A leucine on a loop of uracil-DNA glycosylase stood at the center of the site examined here. The enzyme, in this case from Pseudomonadota, removes uracil from DNA.

Target sequence: MNDPQSAPTQLQSADPADWPVAPGWQPLVQEFFAGAAGRKLQGFLQTRLDAGAVIFPPQPLRALELTPPEDVRVVILGQDPYHGRGQAEGLAFSVAPGVALPPSLRNIFKELQRDLGTPPPAFPQPGGSLVPWAAKGVLLLNTTLTVEEAQPASHAGKGWEVLTDAVIRHVAHGTRPVVFMLWGAHAQGKRVVIPADRGHLVLCANHPSPLSALRPPVPFIGCGHFGQARAFRASHRG

Starting binder sequence: MKGMTPEEFFRYIIENDPAIQILIHRLKENKDNPEILKEKREVIKEYKLLFEYLDSDEVSGEEAKELKEILKSVL

Here is the predicted structure of the unmutated complex.
């Protein structure tokens, strides 16, 4: 606790004031936690921390810290944070540097290389960390933002979905068209909150998991989403 | 993974892919919500081969029994 150079590996506080976000996200986050769903979620997290639960990631709102709303050009939706110690860093699909690449993330890099010729990242740094993507306007948003150690999906349905739907709506109803990459059935279920008349590019494909990535109807491998996003961003600079 | 039987491949993915671990456990999420049930059906359709394996005789024990009951409730 006293070493300023040491990064925590688990959630330290259930108080949202302790979770950094970019200034442009502050009003939305503050409104959520002042409301009924947000207060219930905060109470739940506090109860779990008081009971000694180990909760990941240490920074639940990291996607909102690293990608301000005015910078968002691409939204990629995930579902839940990784539940293994040291894995989750608050960005969908991303693992901390030096951590073994999960199979789904390995397929993301395979498609990126096939589509754009981008070589896979150097290991262990940055490894599977997608922090560089967040810095370039990719909002890597899970729909549930916390999880207990070794208990996959343990915080599903606890209220995070209200916040993350509000984030998606905020981006989708903004003045700038963005790319939404909706990989798999869960992410595609969020399409209902994205208006069709704002010029957004909505790209759907199967989930990158090896159990889905090569299957019909829209295989993730070969989907071409990264090339389409690059072309879209080039024609919509600003 | 070259040369793996389908059973060896599914075991490897279940043990090593957090996305699949999350997906299997989210099947336990609240079943009374029609939108959640609709999403679960689309997930099961997307991962058909995985769920056929999990429903097979190759998977046993209390967790397998619970999963089979969950799959019945969604299908």
């Amino acid at each position: 606790m006293n070493d300023p150079q040491s990064a925590p590996t688990q959630l330290q506080s259930a108080d949202p004031a302790d979770w950094p976000v970019a200034p442009g996200w502050q009003p939305l986050v503050q409104e959520f936690f002042a409301g009924a769903a947000g207060r219930k979620l905060q109470g739940f997290l506090q109860t779990r921390l008081d009971a000694g639960a180990v909760i990941f990631p240490p920074q639940p709102l990291r996607a909102l810290e690293l990608t301000p709303p005015e910078d968002v050009r691409v939204v990629i939706l995930g579902q839940d944070p990784y539940h293994g110690r040291g894995q989750a860093e608050g960005l969908a699909f991303s693992v901390a540097p030096g951590v073994a690449l999960p199979p789904s993330l390995r397929n993301i890099f395979k498609e990126l290389q096939r589509d754009l010729g981008t070589p896979p990242p150097a290991f262990p740094q940055p490894g599977g960390s997608l922090v560089p993507w967040a810095a370039k306007g990719v909002l890597l948003l899970n729909t549930t933002l916390t999880v207990e150690e070794a208990q996959p999906a343990s915080h599903a349905g606890k209220g995070w979905e209200v916040l993350t739907d509000a984030v998606i709506r905020h981006v989708a109803h903004g003045t700038r068209p963005v790319v939404f990459m909706l990989w798999g059935a869960h992410a595609q279920g969020k399409r209902v909150v994205i208006p069709a008349d704002r010029g957004h590019l909505v790209l759907c494909a199967n989930h990158p998991s090896p159990l889905s990535a090569l299957r019909p109807p829209v295989p993730f491998i070969g989907c071409g989403h990264f090339g389409q996003a690059r072309a879209f961003r080039a024609s919509h600079r600003g | 993974m070259k040369g793996m039987t389908p059973e060896e491949f599914f075991r490897y993915i279940i043990e090593n892919d957090p996305a699949i671990q999350i997906l299997i456990h989210r099947l336990k999420e609240n079943k009374d919500n029609p939108e959640i049930l609709k999403e679960k059906r689309e997930v099961i359709k997307e991962y058909k081969l995985l769920f056929e394996y999990l429903d097979s005789d190759e998977v046993s024990g209390e967790e397998a029994k619970e999963l089979k009951e969950i799959l019945k409730s969604v299908l």

That leucine, the target's Leu211, was surrounded by the binder's Phe9, Phe10, Ile13, Ile20, Tyr47 and Leu50. The binder's second helix lay along the target's Gln79 to His83 loop and Pro152, while its third helix reached Ala185, His186 and Arg215. All structures and binding effects were computed rather than measured, and could be mistaken. Each mutant was made from, and compared with, the best design so far, called the parent. Mutations always refer to binder positions.

E39D/K48Y was predicted to weaken binding greatly. Glu39 had hydrogen-bonded to the target's His186, while Lys48 only grazed its Arg215. The shorter aspartate may have fallen out of reach, but the mutant had no reliable pose, and the two mutations could not be separated.

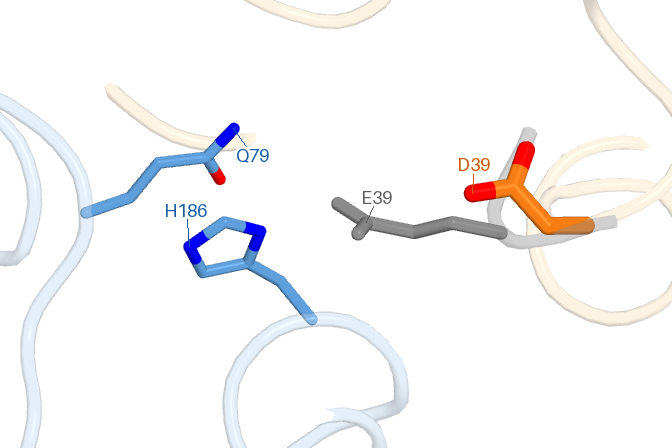
E39D near the target's Gln79 and His186, with the old side chain gray, the new one orange and target residues blue. These views use one predicted model apiece and draw its polar contacts as dashes; only those that persist from model to model count as bonds in the text.

The predicted affinity of P18N came out ahead of the parent's. Pro18 had rested against the target's Tyr82 and Pro102. Asn18 kept the Tyr82 contact and added hydrogen bonds to His83 and the backbone of Asp80. An amide can both donate and accept hydrogen bonds, which probably suited this polar loop. Nearby, the binder's Tyr12 and Asn16 settled against the target's Pro103, though some packing was lost elsewhere. This mutant became the parent.

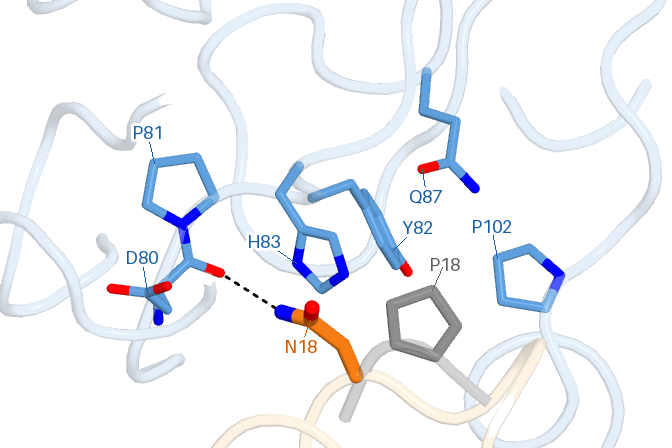
P18N beside the target's Asp80, Tyr82, His83 and Pro102.

The affinity of L49Q/Y53D was estimated to be far lower than the parent's. Leu49 and Tyr53 had both packed against the target's Leu211, and Leu49 also against Arg215. Polar replacements plausibly spoiled the leucine's hydrophobic cover, although no dependable pose remained to show this.

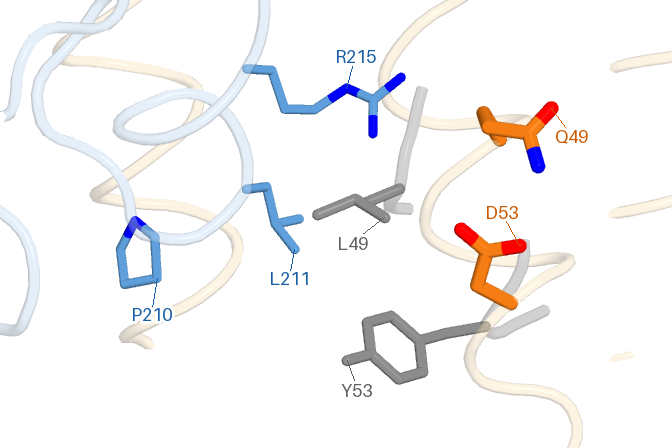
L49Q/Y53D laid onto the parent's pose, near the target's Pro210, Leu211 and Arg215.

R26Q/L49V showed improved binding in the model. Gln26, like the parent's Arg26, only brushed the target around Gln79, and Val49 kept the leucine's contacts with the target's Leu211 and Arg215. The gains lay elsewhere: the binder's Tyr47 formed a hydrogen bond to the target's His207, and Val43 packed against Ala185 and His186, while Tyr53 left Leu211. The third helix may have seated differently, but neither mutation could take the credit alone. Both were carried forward.

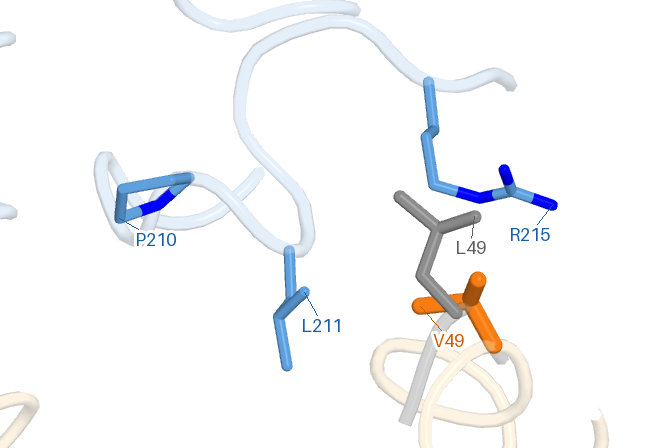
L49V beside the target's Pro210, Leu211 and Arg215.

K2E/V43T, built on this new parent, was predicted to be neither appreciably stronger nor weaker. Position 2 had no lasting target contact with either charge. Threonine, similar to valine in shape, touched the target's Ala185 and His186 more lightly, at no evident cost.

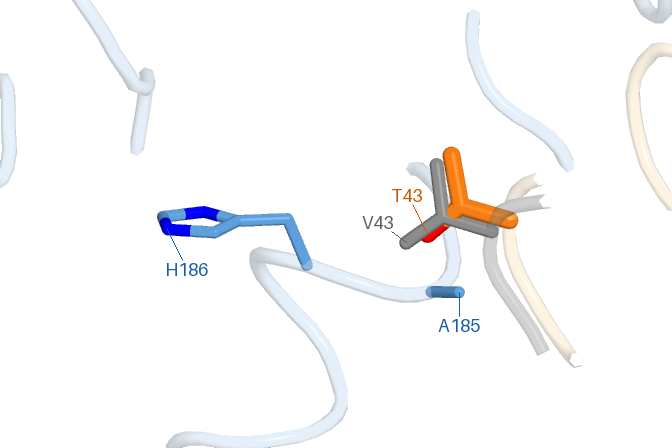
V43T next to the target's Ala185 and His186.

D17E pushed predicted binding sharply downward. Asp17, in the loop between the binder's first two helices, had hydrogen-bonded to the target's Ser209. Glutamate kept the charge but added a methylene group, and no credible pose was found. Since this was the only mutation, side-chain length probably mattered here more than charge alone.

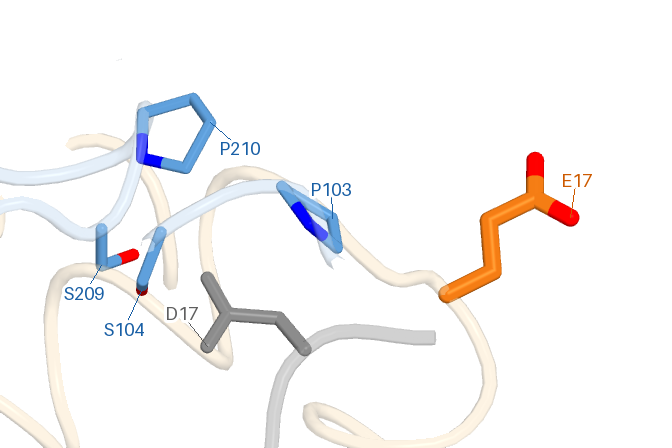
D17E laid onto the parent's pose, among the target's Pro103, Ser104, Ser209 and Pro210.

F10M/I22T left computed binding about unchanged. Met10 reached the target's Leu211, which Phe10 did not steadily contact in this parent. Thr22 kept isoleucine's contact with the target's Gln79 but lost Asp80, and the binder's His25 gained a hydrogen bond to the Pro152 backbone. Gains and losses may have canceled, and the parent stayed.

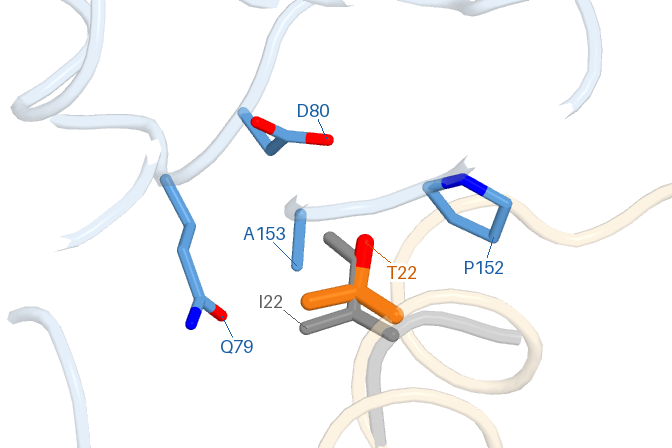
I22T near the target's Gln79, Asp80, Pro152 and Ala153.

Set against the parent, the modelled affinity of I13W/N18I came out behind. Trp13 added the target's Pro103 to the Pro210 and Leu211 contacts of Ile13, but the binder's Tyr12 and Asn16 lost their hold on that same proline. Ile18 still packed on the target's Tyr82 but could not make the side-chain hydrogen bonds to Asp80 and His83. Lost bonds, crowding by tryptophan or both could have been responsible.

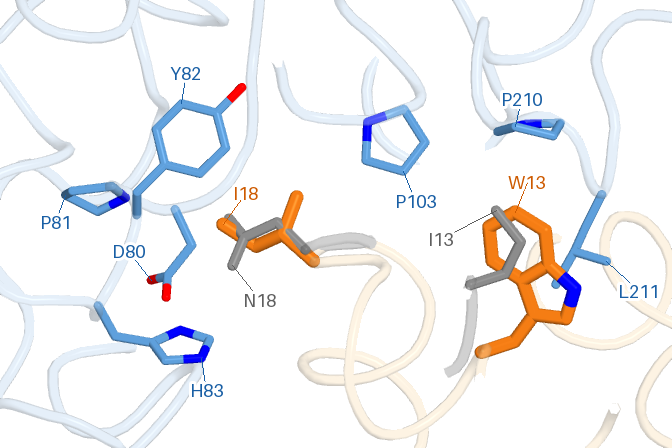
N18I and I13W with the target's Asp80, Tyr82, His83, Pro103, Pro210 and Leu211.

The affinity of P6K/L71I was estimated to be higher than the parent's. Neither position, in the first and fourth helices respectively, had a persistent target contact before or after. The binder's His25 gained a hydrogen bond to the target's Pro152 backbone, and Val43 lost its packing on Ala185, but these shifts did not explain the gain. The mutant became the parent.

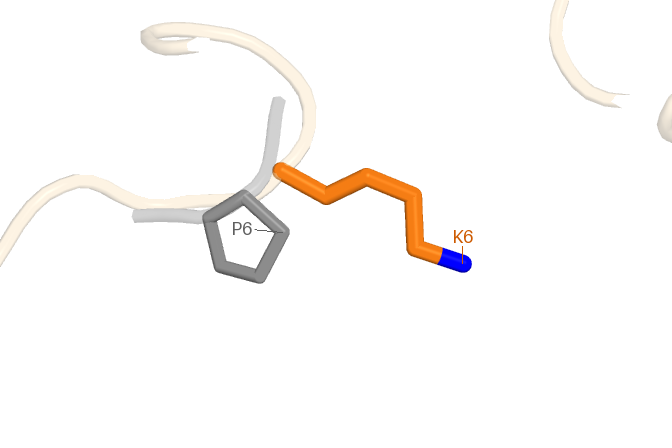
P6K, with no target residue close enough to be drawn.

H25F/V43T showed essentially unchanged binding in the prediction. Phe25 gave up histidine's hydrogen bond to the target's Pro152 backbone while packing on Pro152 and Ala153. Position 43 skimmed the target's Ala185 and His186 as either residue, and the binder's Tyr47 lost its bond to His207.

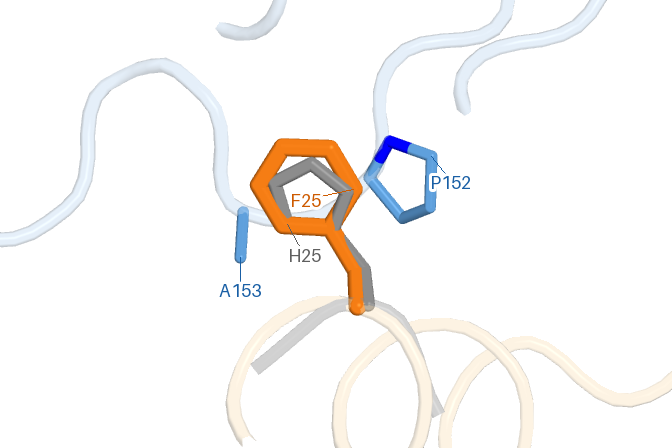
H25F against the target's Pro152 and Ala153.

H25F alone was expected to be about as strong a binder as the parent. The ring still lay on the target's Pro152 without the hydrogen bond, suggesting that packing on the proline was sufficient here.

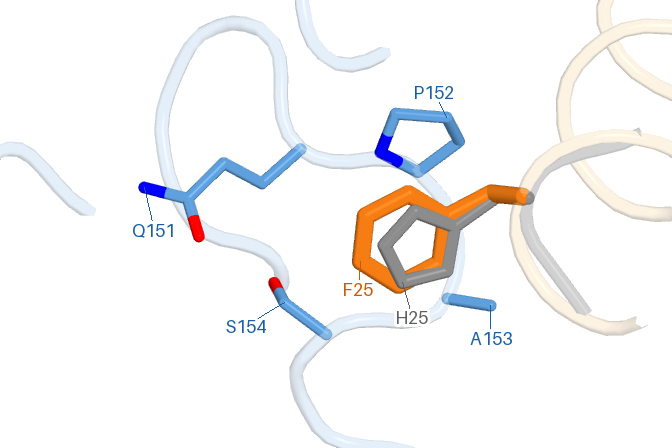
H25F beside the target's Gln151, Pro152, Ala153 and Ser154.

K2E/V43T, now made on the parent carrying P6K/L71I, moved predicted binding in neither direction. Position 2 again stayed clear of the target, and Thr43 made the same glancing contacts as valine.

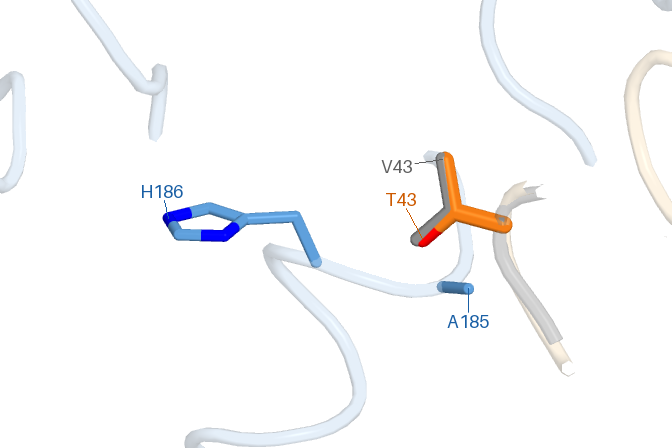
V43T near the target's Ala185 and His186.

H25F/K40I left modelled binding much as it was. Phe25 again packed on the target's Pro152 without a hydrogen bond, and neither Lys40 nor Ile40 engaged the target. The binder's Val43 gained packing on the target's Ala185, while Gln26 lost Ala153.

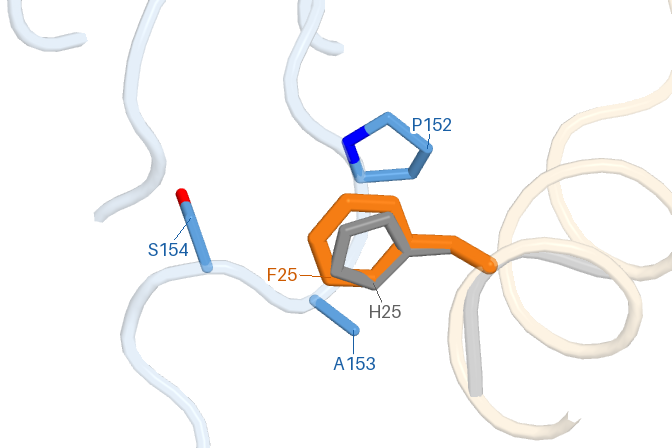
H25F with the target's Pro152, Ala153 and Ser154.

The predicted affinity of N18S/I22A fell behind the parent's. Ser18 retained the target's Tyr82 but lost the bonds to Asp80 and His83, probably being too short to make them. Ala22 only grazed Gln79 and Asp80, where isoleucine had packed. A new bond from the binder's Gln26 to the target's Gln79 apparently did not compensate for these two smaller side chains.

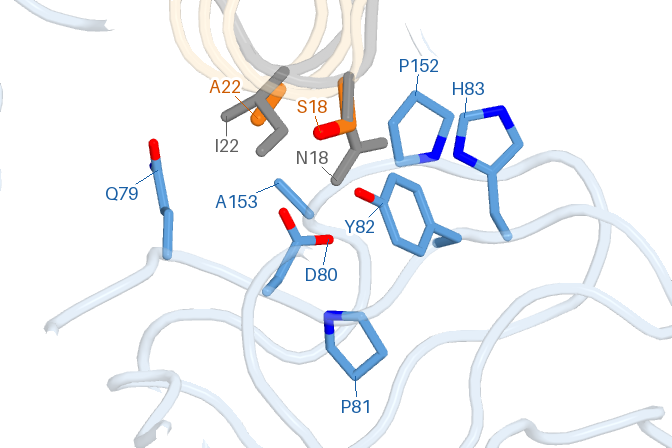
I22A and N18S along the target's Gln79, Asp80, Tyr82 and His83.

The affinity of E42K/V43I was estimated to be far below the parent's. Glu42 had only brushed the target's Ala185, as Val43 had Ala185 and His186, and the mutant gave no trustworthy pose. Charge reversal or added bulk may have interfered, but such faint contacts did not explain so large a loss.

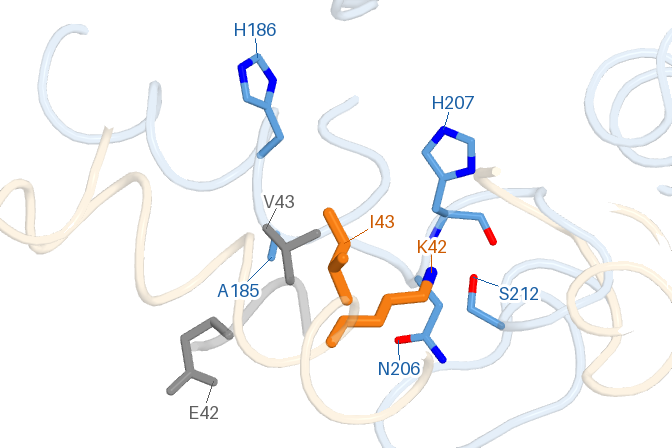
V43I and E42K laid onto the parent's pose, near the target's Ala185, His186 and His207.

V43T alone showed no real change in computed binding. Its light contact with the target's Ala185 and His186 matched valine's, so a hydroxyl seemed tolerable at this edge of the interface.

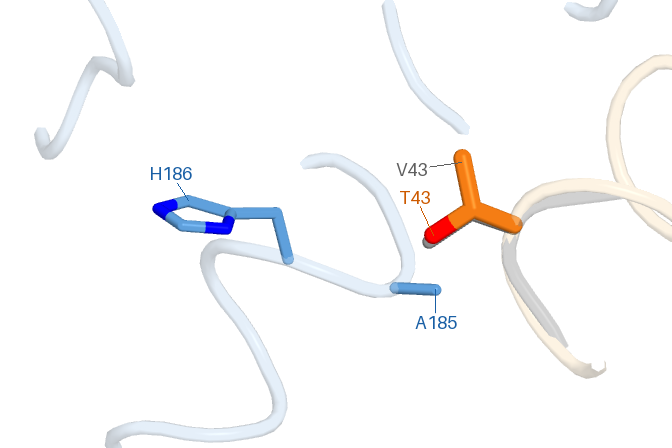
V43T beside the target's Ala185 and His186.

N16L/N18D was predicted to be much the weaker binder, and had no convincing pose. Asn16 had packed on the target's Pro103, and Asn18 had bonded to His83 and the Asp80 backbone. Aspartate lacks asparagine's hydrogen-bond donor and would bring negative charge near Asp80, a plausible cause, although Leu16 may have contributed.

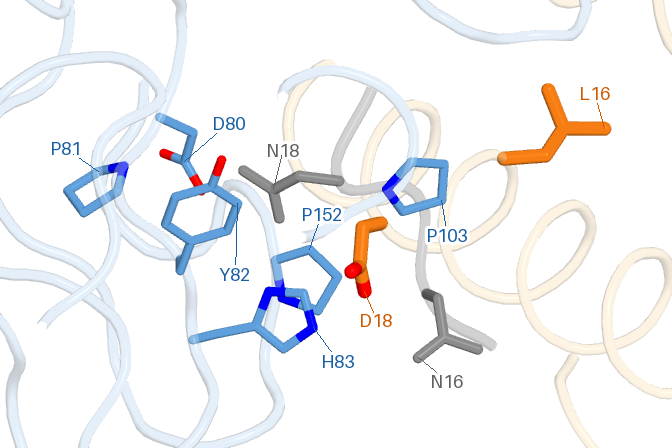
N18D and N16L laid onto the parent's pose, near the target's Asp80, Tyr82, His83 and Pro103.

The best design overall carried P6K/P18N/R26Q/L49V/L71I. It had a confidently modelled interface and was predicted to bind far better than the starting design.

Final binder sequence: MKGMTKEEFFRYIIENDNAIQILIHQLKENKDNPEILKEKREVIKEYKVLFEYLDSDEVSGEEAKELKEIIKSVL

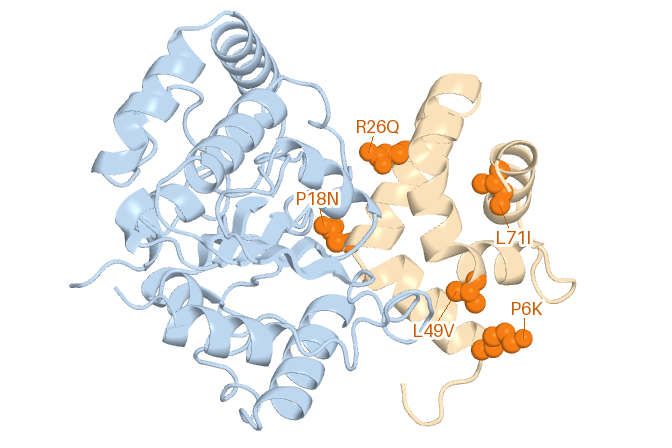
The final complex, with the target pale blue, the binder pale orange and side chains differing from the start as orange spheres.

The predictions favored a hydrophobic collar around the target's Leu211, supplied by the binder's Phe9, Phe10, Ile13, Ile20, Tyr47, Val49 and Leu50. They also favored precisely sized polar residues: aspartate at binder position 17 for the target's Ser209, and asparagine at 18 for His83 and the Asp80 backbone. The binder's Gln21 bonded to the target's His83, Glu46 to the Ala185 and His207 backbones, and Tyr47 to His207, though none of these was mutated. Position 25 accepted histidine or phenylalanine against the target's Pro152, and position 43 valine or threonine.

The clearest thing to avoid was lengthening Asp17. Less certainly, since the evidence came from paired mutations, the predictions argued against replacing Asn18, putting polar residues at 49 and 53, and making the combinations E39D/K48Y or E42K/V43I on the third helix.